Interviewer: This site on YopX, a protein from Nekkelsvirus, mixes acidic side chains with aromatic and aliphatic ones. How does a nanobody satisfy the charges while covering the greasy patches?

The target sequence: MKKQVIILSTDSGDWEGMYINGKLIDEGHTLGEGNNKIYLLEQSEIHGFNSGDVEFKELTESDSENVANYGCMLDSISDYIDAYTS

The starting nanobody: EVQLVESGGGLVQPGGSLRLSCTTSTSISSLRVVGWYRQAPGKQRELVASITSFDSTNYADSMKGRFTISRDNARNTVFLEMNNLTTEDTAVYYCNAVEILTGGIVIQYWGQGTQVTVSS

Co-folded model of the target and the binder:
């Protein structure tokens, strides 16, 4: 079955999280230490997804403020107050 | 309830170094974020450094390069290594932890604080 893979970033771009089927797998300032292509290749092999199926989305301002206040992404993508925009 | 106990504060001369420790009452690996805030007299509490359960760190800009946060899961302890201290670093330093519960409920815990004084 095809996995839903989303890289979700704060509105400032200072923090990102990778979600697979809605569950947080990794987070940080810059996933893959700035090597996004290599990072996605490695993660696709570990977790069994196609790097071409990865979606990139941005948190709303409200959810971005919460992430900044807590210092981390939420564990489930469905727990964000506002829906992210495509 | 998670309890946080800070230690390692004290008096140091400018240019000196200190290592703060924060020990948690529960497994530190179950806490999503552990970190340090500080508050100087008459100022607002500010982030110093934090580390997530994925080992991603966050530093306030003024602390980059001088301070290092790390954790030891076996000892349930987070460390803050502070180097090249100046009088501007004088403050009470508080340990902070973040727990995320089912449904996205976020709980924060605070230690009692440890005093760091940088004075010649």
């Amino acid at each position: 079955m095809k996995k839903q893979v989303i890289i979700l970033s704060t509105d400032s771009g200072d923090w990102e999280g990778m979600y697979i089927n809605g569950k947080l797998i990794d987070e940080g300032h810059t996933l893959g230490e700035g090597n996004n292509k290599i990072y996605l290749l490695e993660q696709s092999e570990i977790h069994g997804f196609n790097s071409g199926d990865v979606e990139f989305k941005e948190l709303t301002e409200s959810d971005s403020e919460n992430v900044a206040n807590y210092g981390c992404m939420l564990d489930s993508i469905s727990d964000y107050i506002d829906a992210y925009t495509s | 309830e998670v309890q946080l106990v800070e230690s390692g504060g004290g008096l140091v001369q400018p240019g000196g170094s200190l290592r703060l420790s924060c020990t948690t009452s529960t497994s530190i690996s179950s806490l999503r974020v552990v970190g340090w805030y500080r508050q100087a007299p008459g100022k607002q509490r500010e982030l110093v450094a934090s580390i997530t359960s994925f080992d991603s760190t966050n530093y306030a800009d003024s602390m980059k390069g001088r301070f290092t946060i790390s954790r030891d899961n076996a000892r349930n302890t987070v460390f803050l290594e502070m180097n090249n201290l100046t009088t501007e670093d004088t403050a009470v330093y508080y340990c902070n932890a973040v727990e995320i519960l089912t449904g996205g409920i976020v709980i924060q815990y605070w230690g009692q604080g440890t005093q760091v004084t940088v004075s010649s």

Designer: Every structure and binding effect here is a computed prediction, not a measurement. Numbering is sequential along each chain, with no antibody scheme. Initially, the binder's CDR1 residue Arg32 forms salt bridges with the target's Glu27 and Asp75. CDR2 covers the target strand from Leu24 to Gly28, plus nearby Trp15 and His29, while CDR3 reaches Tyr70, Leu74, Asp75 and Asp79. Each round changes the binder, working from the best design so far, the template.

Interviewer: Should Val33Ser bind worse than the template?

Designer: No, it is predicted to bind about the same. Serine touches the target's Cys72 just as valine does, so this CDR1 contact apparently tolerates a small polar group. CDR3 gains contacts, but the binder's Thr57 loses its backbone hydrogen bond to the target's His29. The template stays.

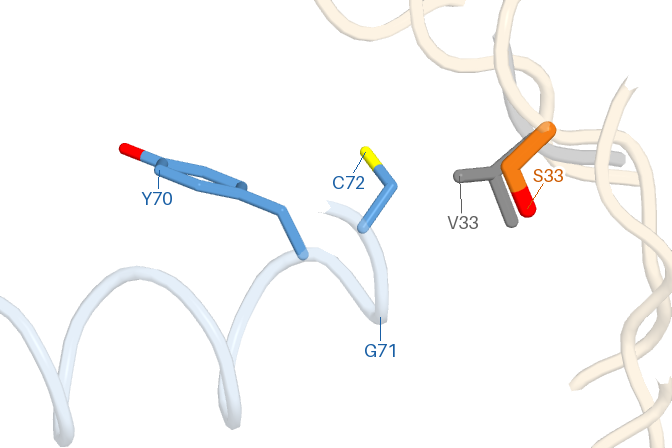
Val33Ser beside the target's Tyr70, Gly71 and Cys72, with the old side chain gray, the new one orange and target residues blue. Throughout, dashed lines are the polar contacts of just the one model drawn; the text goes by what most predictions agree on, which may be fewer bonds.

Interviewer: What's the verdict on Asn58Asp/Gly103Arg?

Designer: Neutral, with predicted binding unchanged. Aspartate in CDR2 keeps asparagine's hydrogen bond to the target's His29 and adds contact with Trp15. Arginine in CDR3 might suit the target's Asp79, but only grazes it, as glycine does. Neither change is kept.

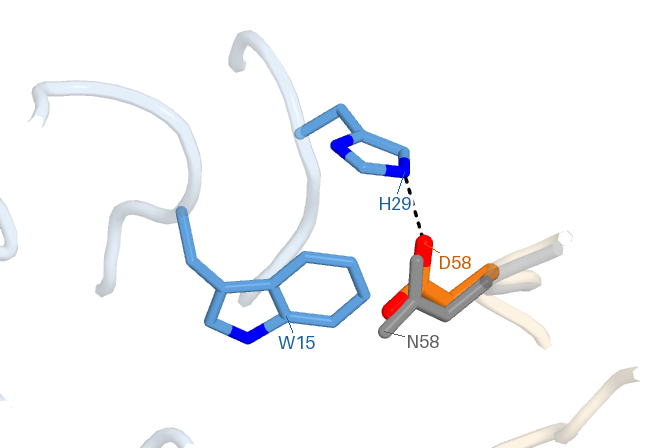
Asn58Asp with the target's Trp15 and His29.

Interviewer: Evaluate Ser56Val/Gly103Pro: better, worse or equivalent?

Designer: A better binder, by prediction. Serine touches the target's Trp15 and hydrogen-bonds to the Glu27 backbone; valine gives up that bond but rests against Trp15, Glu27, Gly28 and His29. Proline hardly meets the target, though it may stiffen CDR3. Either could outweigh the binder's lost Asn58 hydrogen bond and Ile100 contacts. Both enter the template.

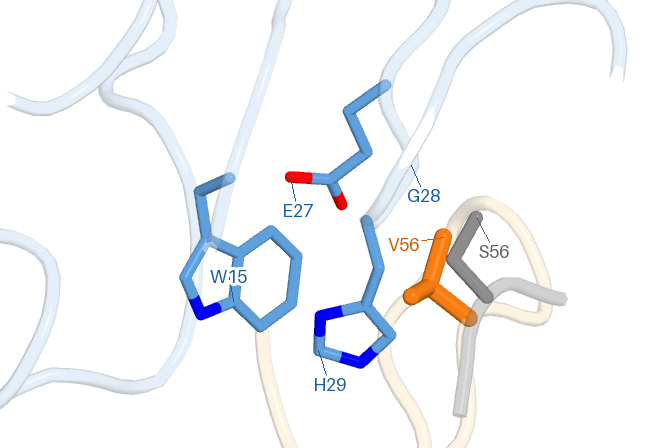
Ser56Val among the target's Trp15, Glu27, Gly28 and His29.

Interviewer: How do you rate Thr102Pro?

Designer: Most likely beneficial to predicted binding. Neither residue makes lasting contact with the target, but the binder's Ile100 regains contact with the target's Leu74. Proline restricts the backbone, so I infer that it favors a useful CDR3 shape. It carries forward.

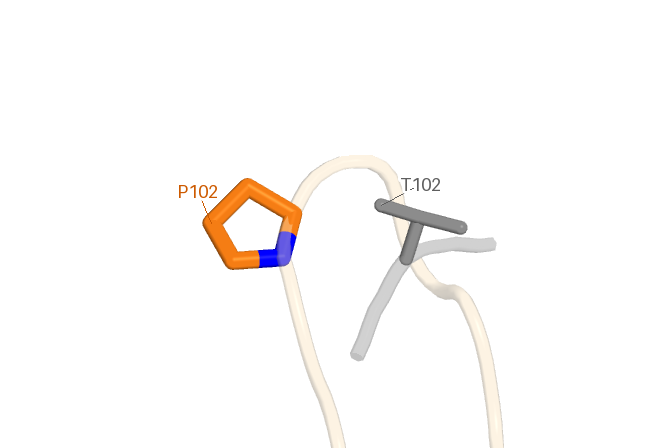
Thr102Pro, with no target residue near enough to draw.

Interviewer: Would Gly104Lys/Gln108Glu fall behind the template?

Designer: Yes, far behind in predicted binding. Glycine's backbone hydrogen-bonds to the target's Asp79; lysine merely touches that residue, with no salt bridge to compensate. Glutamate loses glutamine's faint contact with the target's Tyr70 and brings negative charge toward an acidic protein. Either CDR3 change could be responsible, and both are dropped.

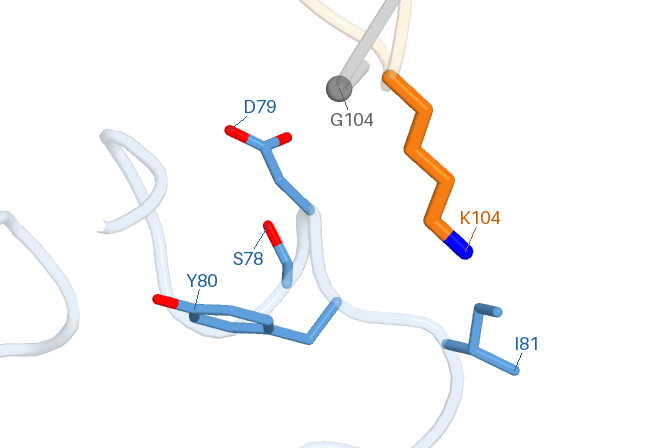
Gly104Lys near the target's Ser78, Asp79, Tyr80 and Ile81.

Interviewer: And the verdict on Thr52Asn/Val56Ser?

Designer: Strongly unfavorable, with much weaker binding expected. In the template, Thr52 lies against the target's Trp15 and Glu27 and hydrogen-bonds to the latter; asparagine scarcely reaches either. Serine recovers its bond to the Glu27 backbone but surrenders valine's broad coverage. CDR2 seems to need snug packing here, so the template stands.

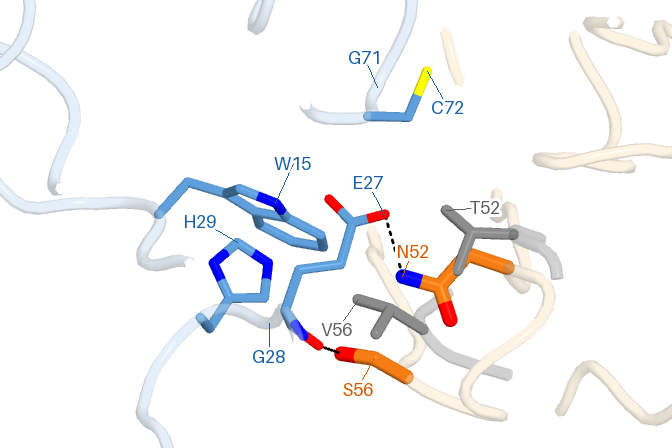
Thr52Asn/Val56Ser with the target's Trp15, Glu27, Gly28 and His29.

Interviewer: Is Val33Ala/Thr52Arg better, worse or equivalent?

Designer: Far worse in the prediction. No reliable bound arrangement emerges, so I cannot describe new contacts. Alanine offers the target's Cys72 less surface than valine, and arginine may be too long for threonine's place by Trp15 and Glu27, despite its complementary charge. Neither is retained.

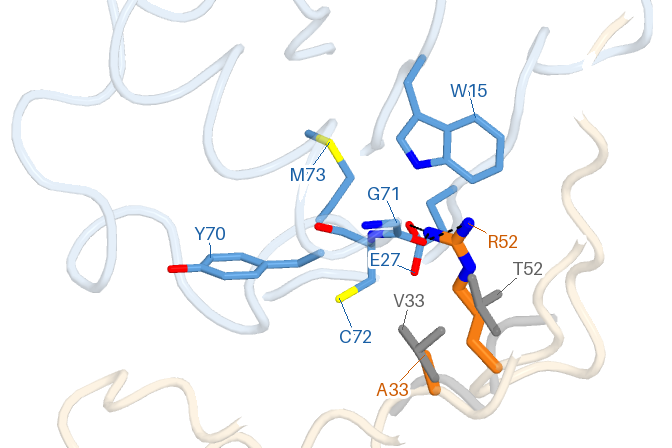
Val33Ala/Thr52Arg near the target's Trp15, Glu27 and Cys72.

Interviewer: Rate Arg32Ser/Phe54Asn.

Designer: Most likely very harmful to predicted binding. Again, the complex cannot be placed with confidence. Serine cannot replace arginine's salt bridges and is poorly suited to reach its hydrogen-bond partner, the target's Met73 backbone. Asparagine removes the ring covering the target's Leu24 through Glu27. Both losses are plausible causes, and the template is unchanged.

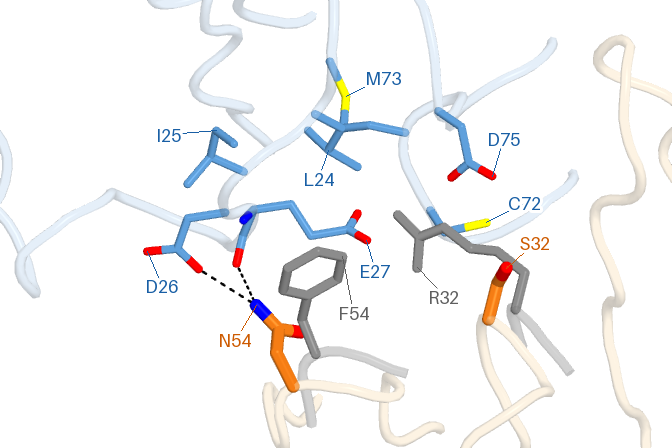
Arg32Ser/Phe54Asn with the target's Leu24 through Glu27, Met73 and Asp75.

Interviewer: Should Gly104Ser/Val106Gly bind worse than the template?

Designer: Yes, it is predicted to. Serine hydrogen-bonds to the target's Tyr70 and the Asp79 backbone, while glycine swaps valine's packing against Tyr70 for a backbone hydrogen bond. The extra bonds may not repay the lost nonpolar contact and the cost of shedding water. We keep the template.

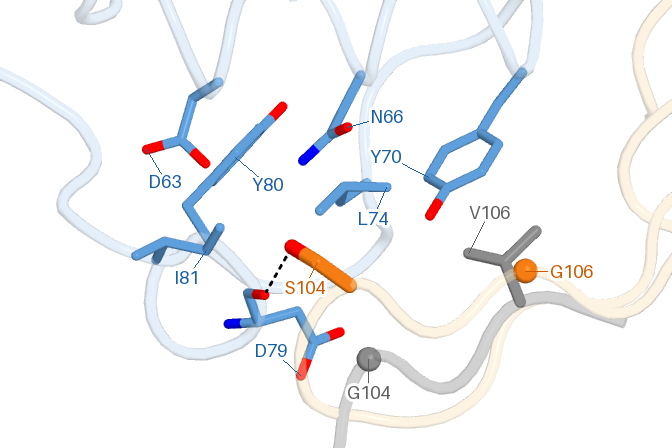
Gly104Ser/Val106Gly near the target's Tyr70, Leu74 and Asp79, with the old binder overlaid on the new pose.

Interviewer: What's the verdict on Pro103Phe/Val106Asp?

Designer: Very unfavorable for predicted binding. There is no trustworthy pose to inspect. Phenylalanine removes proline's backbone restraint at a position that only brushes the target's Asp79, and aspartate puts a charge where valine meets Tyr70. Either might unsettle CDR3, and both are set aside.

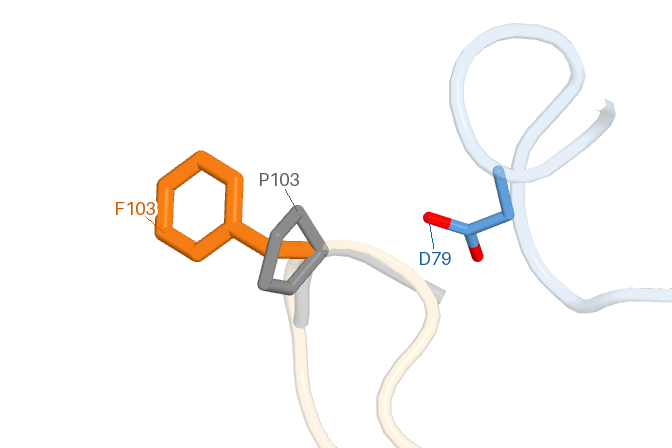
Pro103Phe near the target's Asp79, with the variant overlaid on the earlier design's pose.

Interviewer: Evaluate Thr52Ser/Val106Met.

Designer: A worse binder, as modelled. Serine preserves the hydrogen bond to the target's Glu27 but loses threonine's packing there and against Trp15, suggesting that the methyl group matters. Methionine retains the target's Tyr70 and reaches Leu74, but the binder's Ile100 loses Leu74, so that may be just an exchange. The template holds.

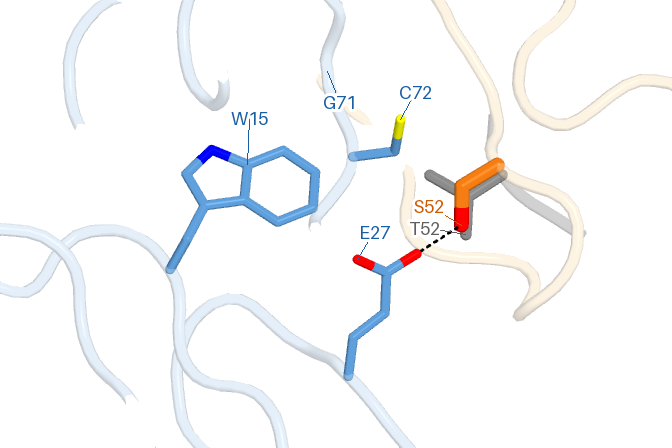
Thr52Ser with the target's Trp15, Glu27, Gly71 and Cys72.

Interviewer: How does Arg32Ile/Phe54Leu rate?

Designer: Very harmful, most likely, with far weaker computed binding. Isoleucine keeps contact with the target's Cys72 but forfeits the salt bridges and the Met73 hydrogen bond. Leucine touches the target's Leu24 and Asp26, missing Ile25 and Glu27. Nonpolar bulk seems a poor substitute for this charge and ring, and neither change survives.

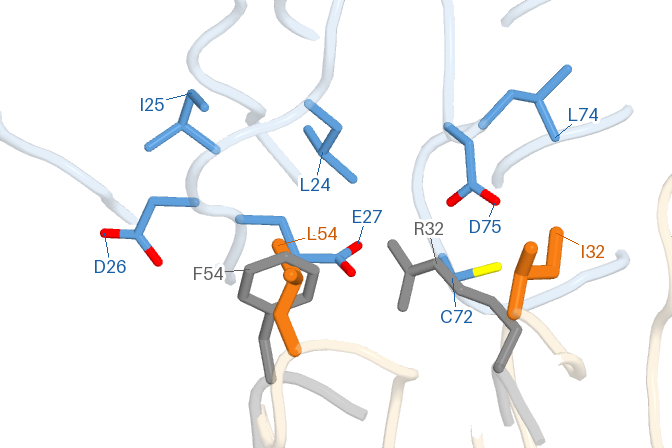
Arg32Ile/Phe54Leu beside the target's Leu24 through Glu27, Cys72 and Asp75.

Interviewer: Would Phe54Pro alone bind worse than the template?

Designer: Yes, far worse, according to the prediction. Proline makes no sustained contact with the strand phenylalanine covers, and the binder's Thr52 and Val56 also lose the target's Glu27. This isolates position 54 as important, though proline may distort the loop as well as remove the aromatic surface. Phenylalanine stays.

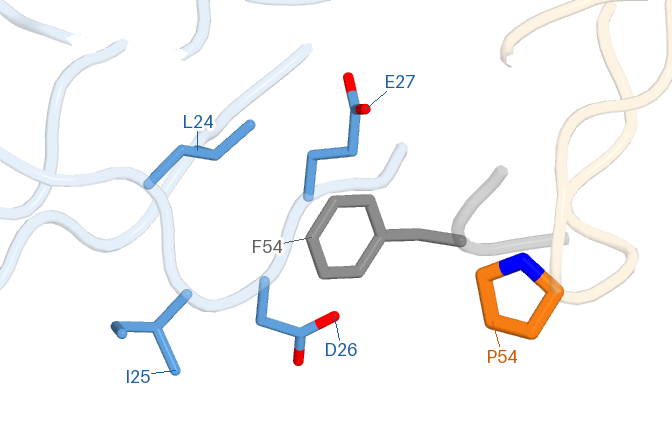
Phe54Pro facing the target's Leu24, Ile25, Asp26 and Glu27.

Interviewer: Your verdict on Val98Leu/Ile100Leu?

Designer: Favorable: predicted binding improves. Val98 only skims the target's Tyr70, whereas the longer leucine settles against it. Leu100 keeps isoleucine's contact with the target's Leu74 and adds Asp75. Better reach and shape probably help CDR3 fit, although I cannot credit either change separately. This becomes the template.

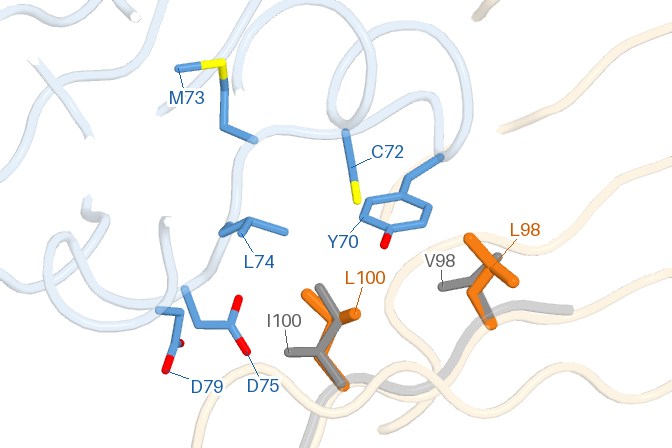
Val98Leu/Ile100Leu with the target's Tyr70, Leu74 and Asp75.

Interviewer: Is Val33Pro/Thr52Gln better, worse or equivalent?

Designer: Expected to be a far worse binder. No dependable pose appears. Proline may distort the backbone beside the target's Cys72, and glutamine may overfill the spot where threonine now touches Trp15, Glu27 and Cys72. Both are discarded.

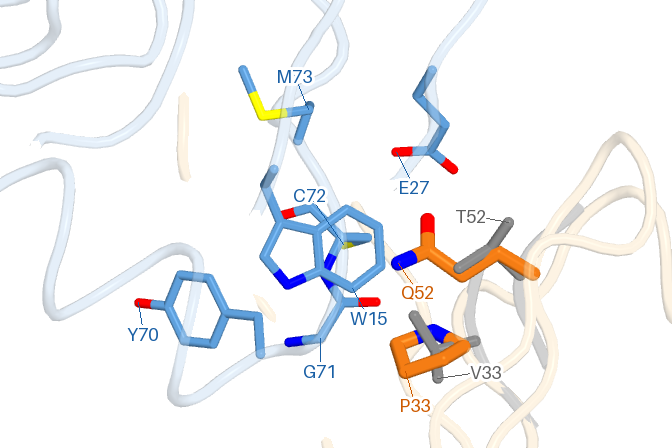
Val33Pro/Thr52Gln near the target's Trp15, Glu27 and Cys72, with the variant overlaid on the earlier design's pose.

Interviewer: Rate Phe54Leu/Val56Ile.

Designer: Most likely harmful to predicted binding. Leucine keeps the target's Asp26 and Glu27 but leaves Leu24 and Ile25 uncovered. Isoleucine, though larger than valine, loses His29. The decline is milder than with Arg32Ile/Phe54Leu, hinting that losing arginine matters there, although the templates differ. This pair is not kept.

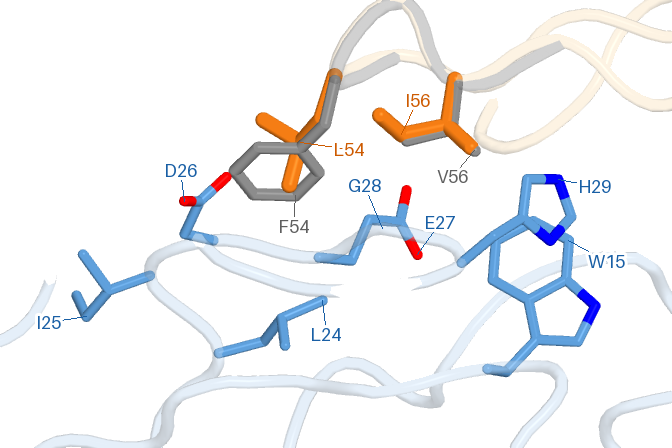
Phe54Leu/Val56Ile along the target's Leu24 through His29, with Trp15.

Interviewer: Which design comes out best overall?

Designer: The one carrying Ser56Val/Val98Leu/Ile100Leu/Thr102Pro/Gly103Pro. It is predicted to bind far better than the start, with a confidently modelled interface.

Its sequence: EVQLVESGGGLVQPGGSLRLSCTTSTSISSLRVVGWYRQAPGKQRELVASITSFDVTNYADSMKGRFTISRDNARNTVFLEMNNLTTEDTAVYYCNALELLPPGIVIQYWGQGTQVTVSS

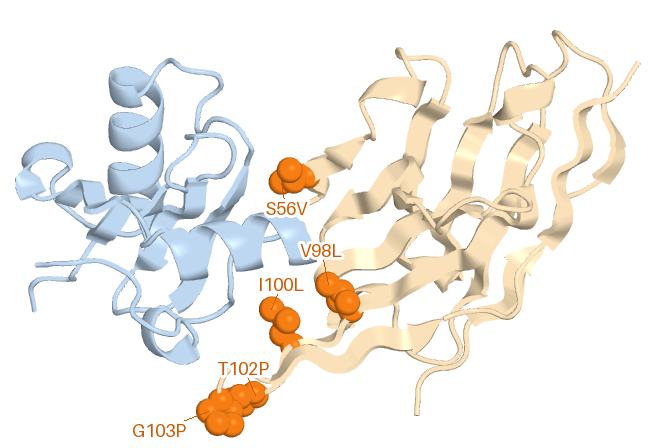
The whole final complex, with the target pale blue, the binder pale orange and side chains that differ from the start as orange spheres.

Interviewer: So what does this target want from a binder?

Designer: The predictions favor Arg32 bridging the target's Glu27 and Asp75, and an aromatic Phe54 across its strand. Beside them, they favor compact, branched side chains: Thr52 to combine packing with a hydrogen bond, and Val56 against the target's Trp15 and His29. Position 33 accepts valine or serine.

In CDR3, they favor nonpolar Leu98 and Val106 against the target's Tyr70, Leu100 against Leu74 and Asp75, prolines at 102 and 103, and Gly104 offering its backbone to Asp79. They argue against removing the arginine or the ring, lengthening or trimming Thr52, and adding charges at 104, 106 or 108. Most of this evidence comes from paired changes, so individual preferences remain inferences.